# Side-chain swaps in a nanobody against a phage DUF4397 protein

The target is a DUF4397 domain-containing protein from an uncultured Caudovirales phage.

Target sequence: MNIIKPSANVISLTTQNTVYNSVLVYVAATTAAQVNVFSNASTQYASFVVPANQYIFVQKNPTDLISANVAVLATPAAYRG

Starting nanobody, numbered sequentially along the chain: QVQLQESGGGLVQAGGSLRLSCAKSGRTSRIEAMGWFRQAPGKEREFVAAIFWSDDTTNYADSVKGRFTILRDKGMNTAYLQMNSLEPEDTAVYYCAAYSIDLERIRLLRFWGQGTQVTVSS

Structure prediction before any mutation:
């Protein structure tokens, strides 16, 4: 796993997205959200609930996709400062 | 510090409309999203709507879908909540919220306004 510095932009995430091909993604929810992770567009392998006003980190292969059932904030996470 | 100022609340008859505004001021971290919550007496504060700064994507609570629209003013750091077809059950204090991410400390920061009363009479 490479340490990746944060992008300048946090994105809104709903439909499948690699989030800058990141191996570690910070995902924050304003309202409760189900976050799904895919090895390709057709193959979901993980699903997580993020409670309102909470966050998680999603570790994935660079080209894996993340989606959410309602829009969430997503950005590459700095492994160390 | 982030400061949020709500305006536009008031008394309105059922079926009526109101437009709430929330202006952000103060020096602060980049705002990633803004939204509205509401709290009726004796109830927990509940999510109403949010708009995301990057692309204007919106989320709505099921109870307000089709009646409320959240908007923002590009460049003004202001969010609006257009509330149509108001019902007595919409009576609450409406709070603006703003969200920022502190990636250094790995925190979601949420800032609240002071609230504005919306009263819907039958």
């Amino acid at each position: 796993m490479n340490i990746i510095k944060p992008s300048a932009n946090v994105i809104s995430l709903t439909t499948q997205n690699t989030v800058y091909n990141s191996v570690l993604v910070y995902v924050a929810a304003t309202t409760a959200a189900q976050v799904n992770v895919f090895s390709n567009a057709s193959t979901q392998y993980a699903s997580f609930v993020v409670p309102a006003n909470q966050y998680i980190f999603v570790q994935k292969n660079p080209t894996d996709l993340i989606s959410a059932n309602v829009a969430v904030l997503a950005t590459p996470a700095a492994y160390r400062g | 510090q982030v400061q949020l100022q709500e305006s536009g609340g008031g008394l309105v008859q059922a079926g009526g409309s109101l437009r709430l505004s929330c202006a952000k001021s103060g020096r602060t971290s980049r705002i990633e999203a803004m939204g509205w919550f509401r709290q009726a007496p004796g109830k927990e504060r509940e999510f109403v709507a949010a708009i995301f700064w990057s692309d204007d994507t919106t989320n709505y609570a099921d109870s307000v879908k089709g009646r409320f629209t959240i908007l923002r003013d590009k460049g003004m750091n202001t969010a609006y909540l257009q509330m149509n077809s108001l019902e007595p059950e919409d009576t609450a204090v409406y709070y603006c919220a703003a969200y920022s991410i502190d990636l250094e400390r790995i925190r979601l920061l949420r800032f609240w306004g002071q609230g504005t009363q919306v009263t819907v009479s039958s």

All structures and binding outcomes here are computational estimates, and none has been measured.

## Trial 1: A33V + L103M + I106A

If we can only afford variants that improve binding, does A33V + L103M + I106A qualify? It does: predicted binding goes up. In CDR1, A33 only grazes target T30, while valine rests against both T30 and L73. In CDR3, methionine keeps leucine's contact with target P6. Alanine at 106 gives up isoleucine's packing with target Y55 and F57, but stays against Y26 and adds a backbone hydrogen bond to it, alongside the one to Y55. No single swap can take the credit, and all three enter the parent, our best design so far.

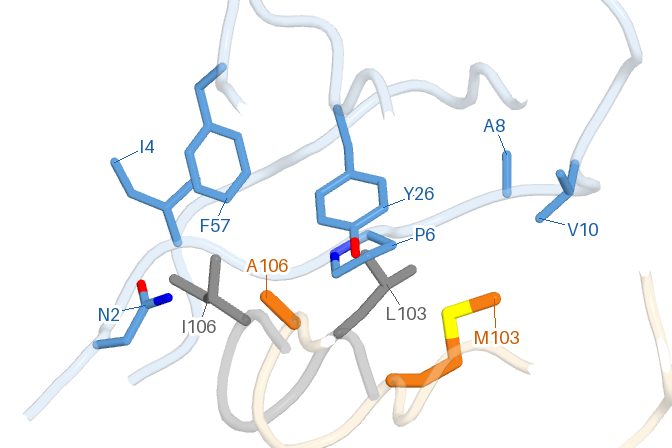
I106A and L103M near target P6, Y26 and F57, with old side chains gray, new ones orange and target residues blue. Here and below, any dashes link polar atoms that lie close in one sampled model; some don't hold up in repeat predictions, and the text doesn't count them.

## Trial 2: Y99S

Is there any benefit from Y99S? None; it is predicted to be a serious liability. The CDR3 tyrosine lies against T30 in a target loop, which serine hardly reaches. Nanobody R110 gains a hydrogen bond to the backbone of T30, but that apparently cannot replace the ring's broad surface.

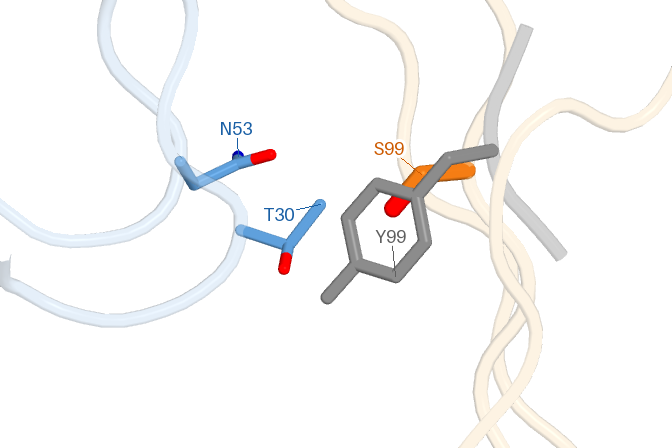
Y99S with target T30 and N53.

## Trial 3: D56G

What happens to binding with D56G? It likely goes up. Neither residue at this CDR2 position touches the target steadily, and the one new contact, nanobody A106 against target F57, is in another loop. Glycine may ease the turn of CDR2, but the contacts do not really explain the gain. G56 joins the parent.

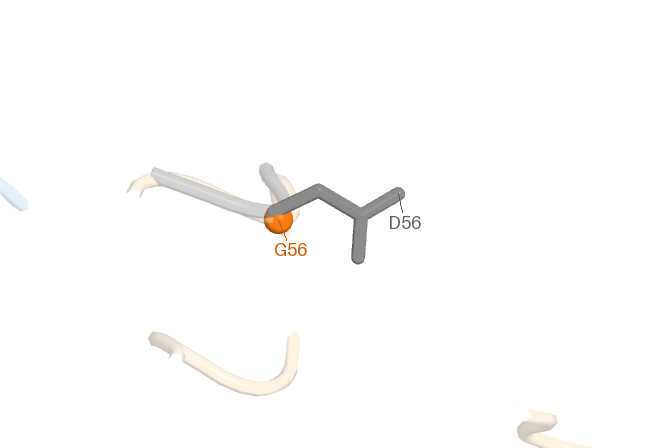
D56G, with no target residue close enough to draw.

## Trial 4: E32Y

Should we keep or toss E32Y? Keep it, since modelled binding improves. Both CDR1 side chains meet target V10 and L73. These are hydrophobic, so an aromatic ring plausibly suits them better than a carboxylate, which is costly to pull from water. The gain comes even though nanobody I101 loses target L73 and A106 loses target F57. The parent now carries Y32.

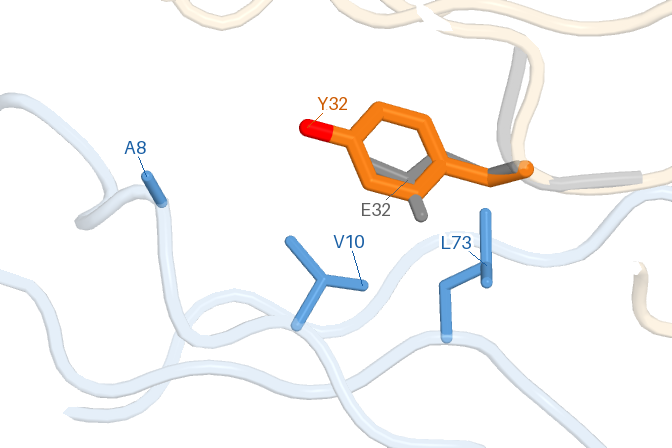
E32Y with target A8, V10 and L73.

## Trial 5: L108E

Does L108E match, exceed or fall short of the parent? It falls far short in the prediction. The CDR3 leucine sits against target A28 and N53. With glutamate the nanobody docks differently, and residue 108 hydrogen bonds to target S22 and the backbones of V23, L24 and A77. Those bonds belong to another pose, and the likely lesson is that the original site accepts a charge poorly.

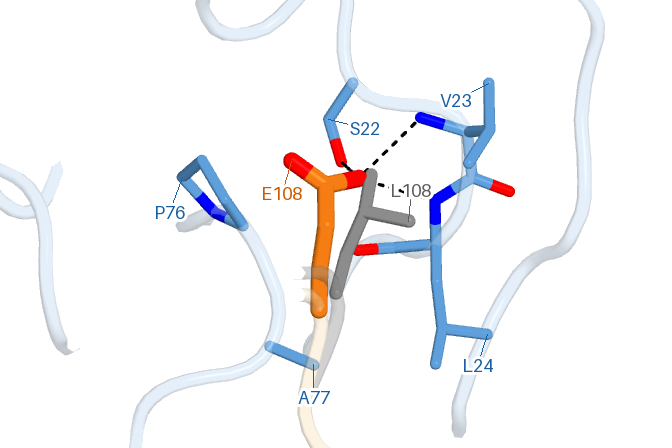
L108E with target S22, V23, L24 and A77, the old binder laid onto the new pose.

## Trial 6: I101S

Does I101S earn a place on a tight budget? No, predicted binding drops sharply. This CDR3 isoleucine touches target V10 and Y26, and with serine no reliable complex emerges. A small polar side chain probably leaves that hydrophobic surface poorly covered.

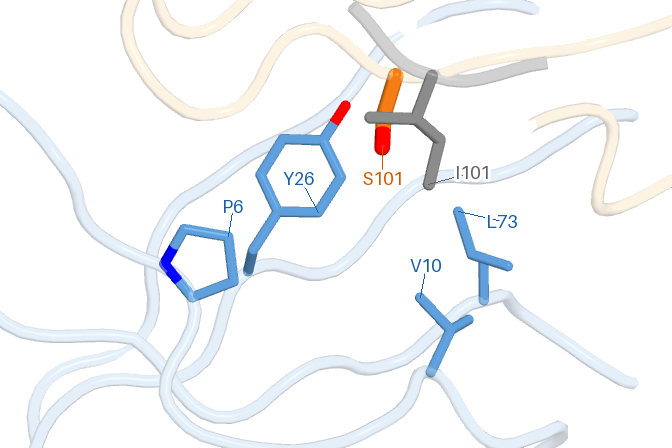
I101S with target P6, V10, Y26 and L73.

## Trial 7: V33H + I101M + E104W

Do we gain anything from V33H + I101M + E104W? No, the set is a heavy predicted liability. In the parent, V33 meets target T30 and L73, I101 meets target V10 and Y26, and E104 in CDR3 forms a salt bridge with target K5. The variant has no dependable pose. Reshaping the hydrophobic contacts or removing the charge could each be responsible, and we cannot separate them here.

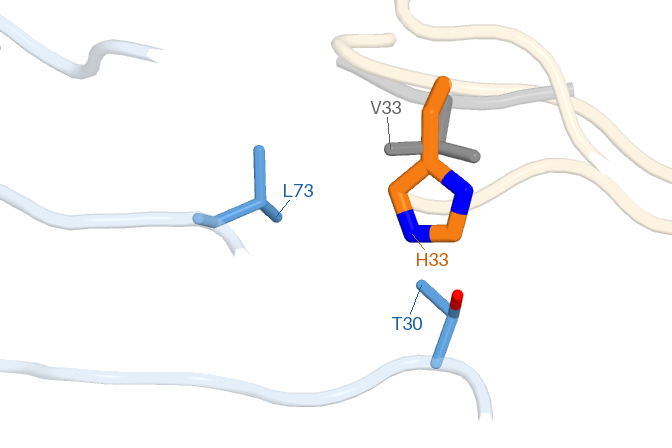
V33H with target T30 and L73, the variant laid onto the earlier design's pose.

## Trial 8: F52W

Where does binding go with F52W? It likely goes far down. The CDR2 phenylalanine nestles against target S12, A71, V72 and L73, whereas the tryptophan variant cannot be placed with confidence. The site may be too closely fitted for a larger ring system.

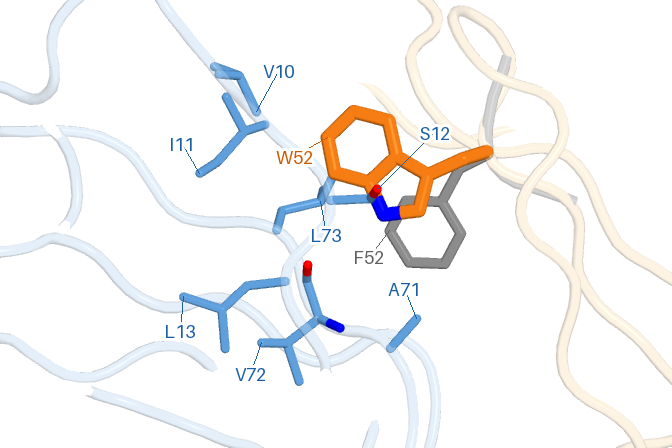
F52W with target S12, A71, V72 and L73, the variant laid onto the earlier design's pose.

## Trial 9: A106L

Is A106L one to keep or toss? Toss it; computed binding is much worse. In the current parent, alanine touches target P6, Y26 and Y55. Leucine keeps P6, Y26 and the backbone hydrogen bond to Y26, and trades Y55 for I4 and F57. Elsewhere, nanobody L108 gains target T30, but N59 loses target V70 and M103 loses target S7. The added bulk may shift how the whole nanobody sits.

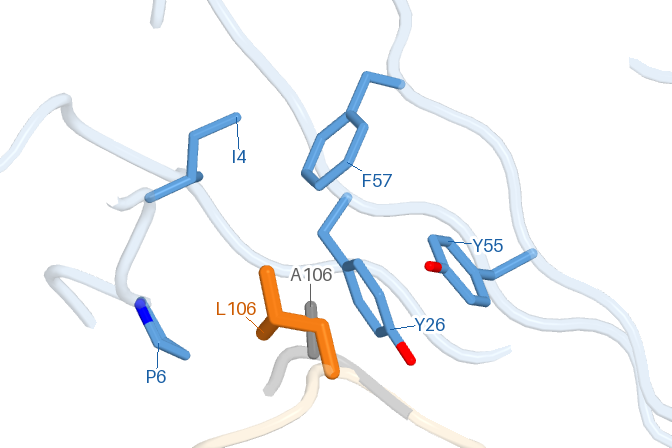
A106L with target I4, P6, Y26, Y55 and F57.

## Trial 10: I101F

How does I101F measure up to the parent? It is predicted to fall well below it. Isoleucine's fit against target V10 and Y26 gives way to no trustworthy pose. Phenylalanine is hydrophobic too, so together with the serine result this suggests that size and shape matter as well as greasiness.

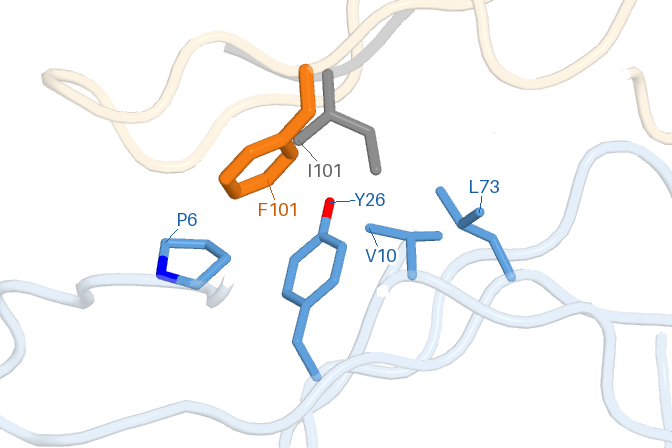
I101F with target P6, V10, Y26 and L73.

## Trial 11: V33F

If only improvements are worth paying for, does V33F qualify? It does not, as modelled binding falls steeply. Valine fits against target T30 and L73, while phenylalanine leaves the docking unresolved. There is probably too little room for a ring.

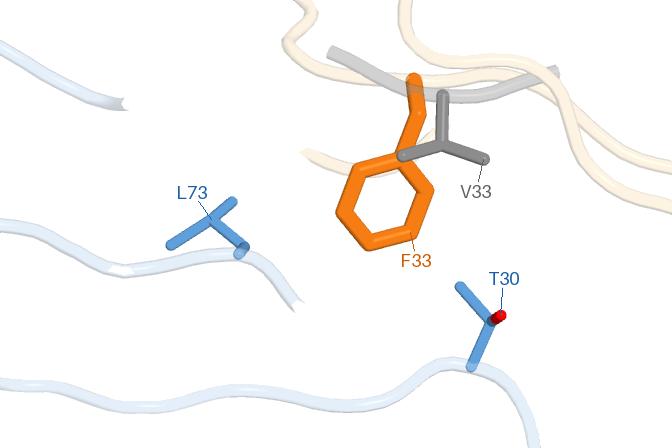
V33F with target T30 and L73.

## Trial 12: R105H

Does R105H bring any benefit? The prediction shows neither benefit nor harm. Arginine and histidine at this CDR3 position both just brush target Y55, so the side chain seems to contribute little. Nanobody N59 loses its contact with target V70 at no evident cost. The parent keeps R105.

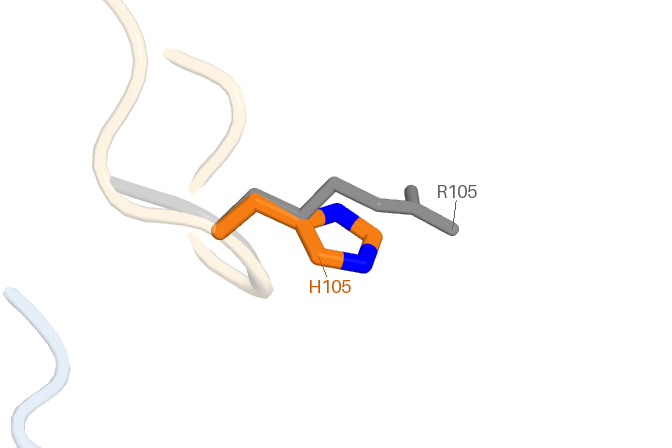
R105H, with no target residue close enough to draw.

## Trial 13: Y99S

What does Y99S do now that the parent carries Y32 and G56? Binding again likely goes far down. Serine mostly loses the tyrosine's contact with target T30, and nanobody R110 again bonds to that residue's backbone. The gains in CDR1 and CDR2 do not appear to make this ring dispensable.

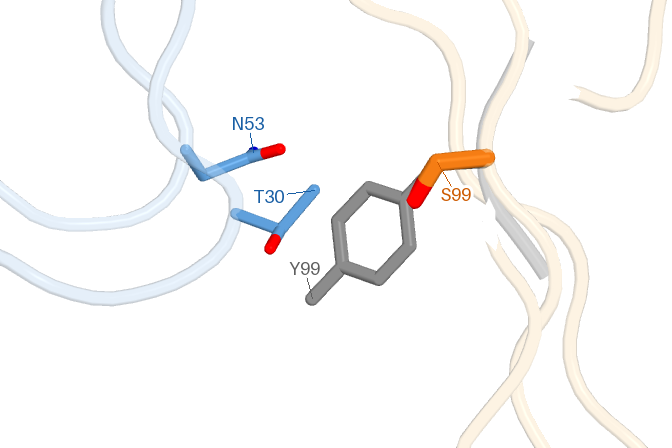
Y99S with target T30 and N53.

## Trial 14: S29F + R105Y + A106L

Do we keep or toss S29F + R105Y + A106L? We toss it, because predicted binding worsens greatly. Position 29 in CDR1 has no lasting target contact either way, and tyrosine at 105 loses arginine's faint touch on target Y55. L106 keeps target Y26 and leaves P6 and Y55 for I4, K5, F57 and A77. Nanobody E104 loses its salt bridge to target K5, while N59 and M103 lose target V70 and S7. A106L is harmful alone and could account for the drop, though the other swaps are not cleared.

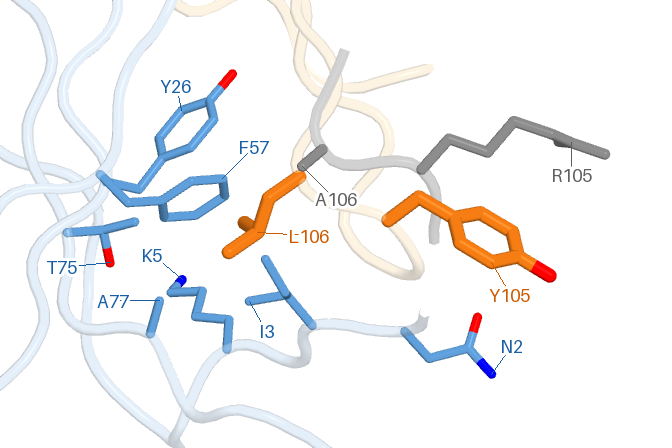
A106L and R105Y with target K5, Y26, F57 and A77.

## Trial 15: Y99R

Does Y99R hold level with the parent, pass it or fall behind? It falls far behind in the model. Tyrosine covers target T30, but with arginine no convincing complex forms. Since both a short polar residue and a long charged one fare badly, the flat, uncharged ring is probably what this spot favors.

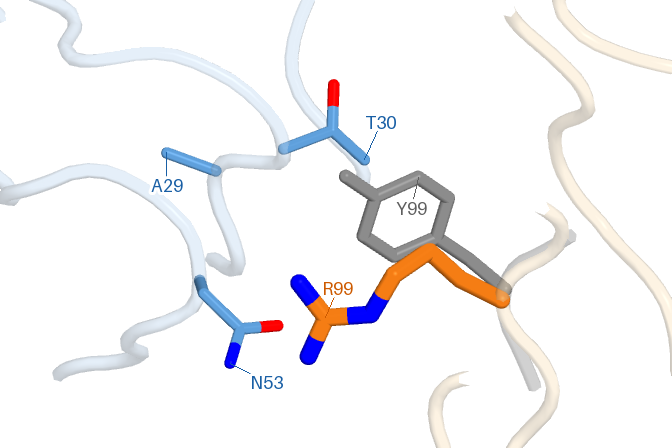
Y99R with target A29, T30 and N53, the variant laid onto the earlier design's pose.

## Trial 16: V33L

Would V33L make the cut as an improvement? No, expected binding is much lower. Leucine keeps target T30 but loses L73, as does the neighboring nanobody Y32, and A106 loses its backbone hydrogen bond to target Y26. Nanobody Y99 and R110 gain hydrogen bonds to target N53, and E104 gains a salt bridge with target R80. Even one extra carbon seems to disturb the fit more than these polar contacts can repay.

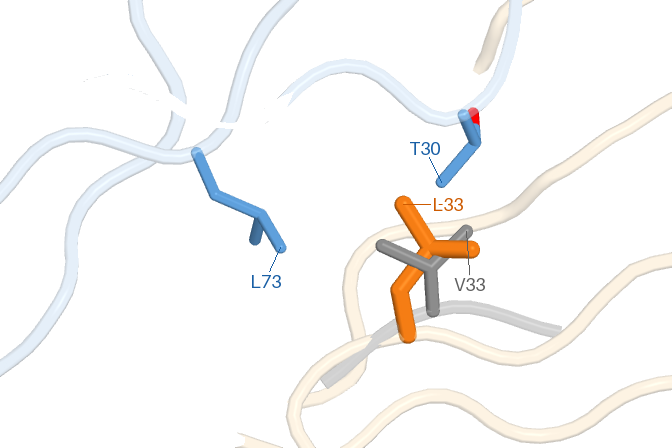
V33L with target T30 and L73.

## Trial 17: F52L

Is anything gained from F52L? No, it carries a large predicted penalty. Leucine still touches target S12, A71 and L73 but misses V72, and nanobody T57 loses its hydrogen bond to target S12. With tryptophan also disfavored, phenylalanine looks well matched to this space.

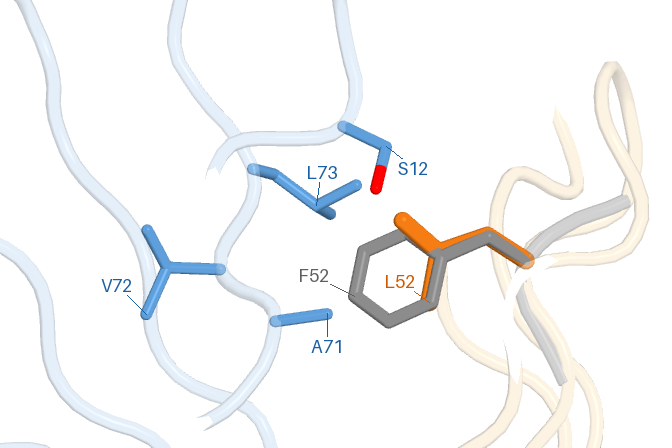
F52L with target S12, A71, V72 and L73.

## Trial 18: V33M

What becomes of binding with V33M? It likely drops a long way. Valine's contacts with target T30 and L73 give way to an uncertain pose. Even a flexible side chain is poorly tolerated, which fits the idea that there is little room beyond valine.

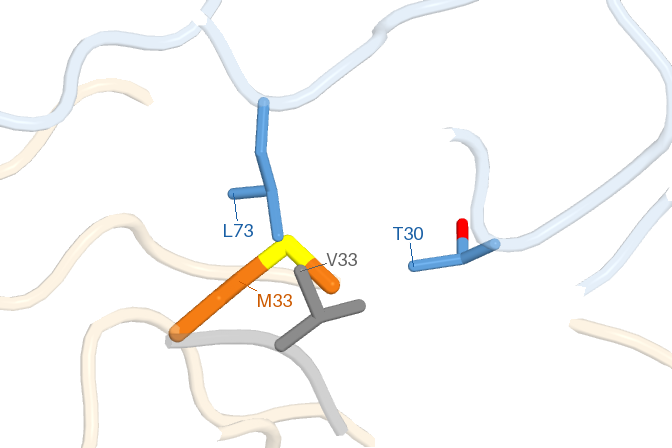
V33M with target T30 and L73.

## Trial 19: M103W

Should M103W be kept or tossed? Tossed, since predicted binding worsens, though less severely than with V33M. Methionine lies along target P6 and S7, while tryptophan moves to K5, V10, Y26 and T75. Nanobody A106 trades target P6 for F57, N59 loses target V70, and the salt bridge from E104 to target K5 disappears. The large ring seems to find new surface at the expense of its neighbors.

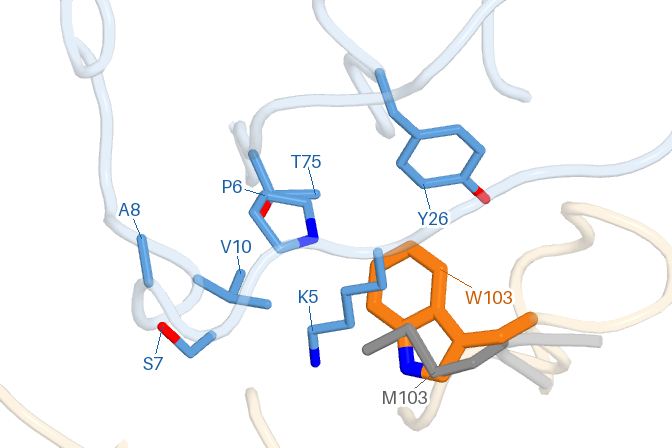
M103W with target K5, P6, S7, V10, Y26 and T75.

## The resulting design

The best design is the parent from trial 4, carrying E32Y + A33V + D56G + L103M + I106A. It has a confidently modelled interface and is predicted to bind far better than the starting nanobody.

Final sequence: QVQLQESGGGLVQAGGSLRLSCAKSGRTSRIYVMGWFRQAPGKEREFVAAIFWSDGTTNYADSVKGRFTILRDKGMNTAYLQMNSLEPEDTAVYYCAAYSIDMERARLLRFWGQGTQVTVSS

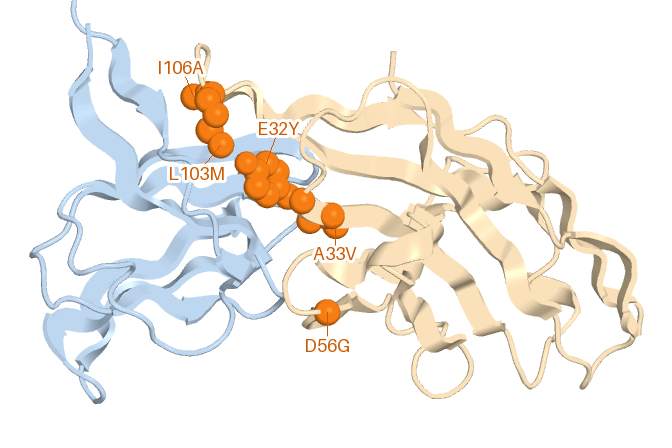
The whole final complex, with the target pale blue, the nanobody pale orange and the side chains that differ from the start as orange spheres.

## What this target wants from a binder

The predictions favor closely fitted, largely hydrophobic side chains around target V10, Y26, T30 and L73. On the nanobody, that means aromatic Y32, compact V33 and branched I101, with the F52 ring against target S12 and A71 to L73, and the Y99 ring against target T30. Further along CDR3, they favor flexible M103 beside target P6, small A106 with its backbone bonded to target Y26, and uncharged L108 against target A28 and N53. Glycine is preferred to aspartate at 56, while 105 tolerates histidine.

Polar contacts complete the modelled interface, though no swap tests them alone: nanobody D55 and T57 bond to target S12, N59 bonds to the backbone of target A71, and E104 pairs with target K5.

The predictions argue against anything larger than valine at 33, leucine at 106, tryptophan at 103, a negative charge at 108, and every replacement tried for F52, Y99 and I101. On this target, new contacts often fail to pay when they disturb a fit that is already close.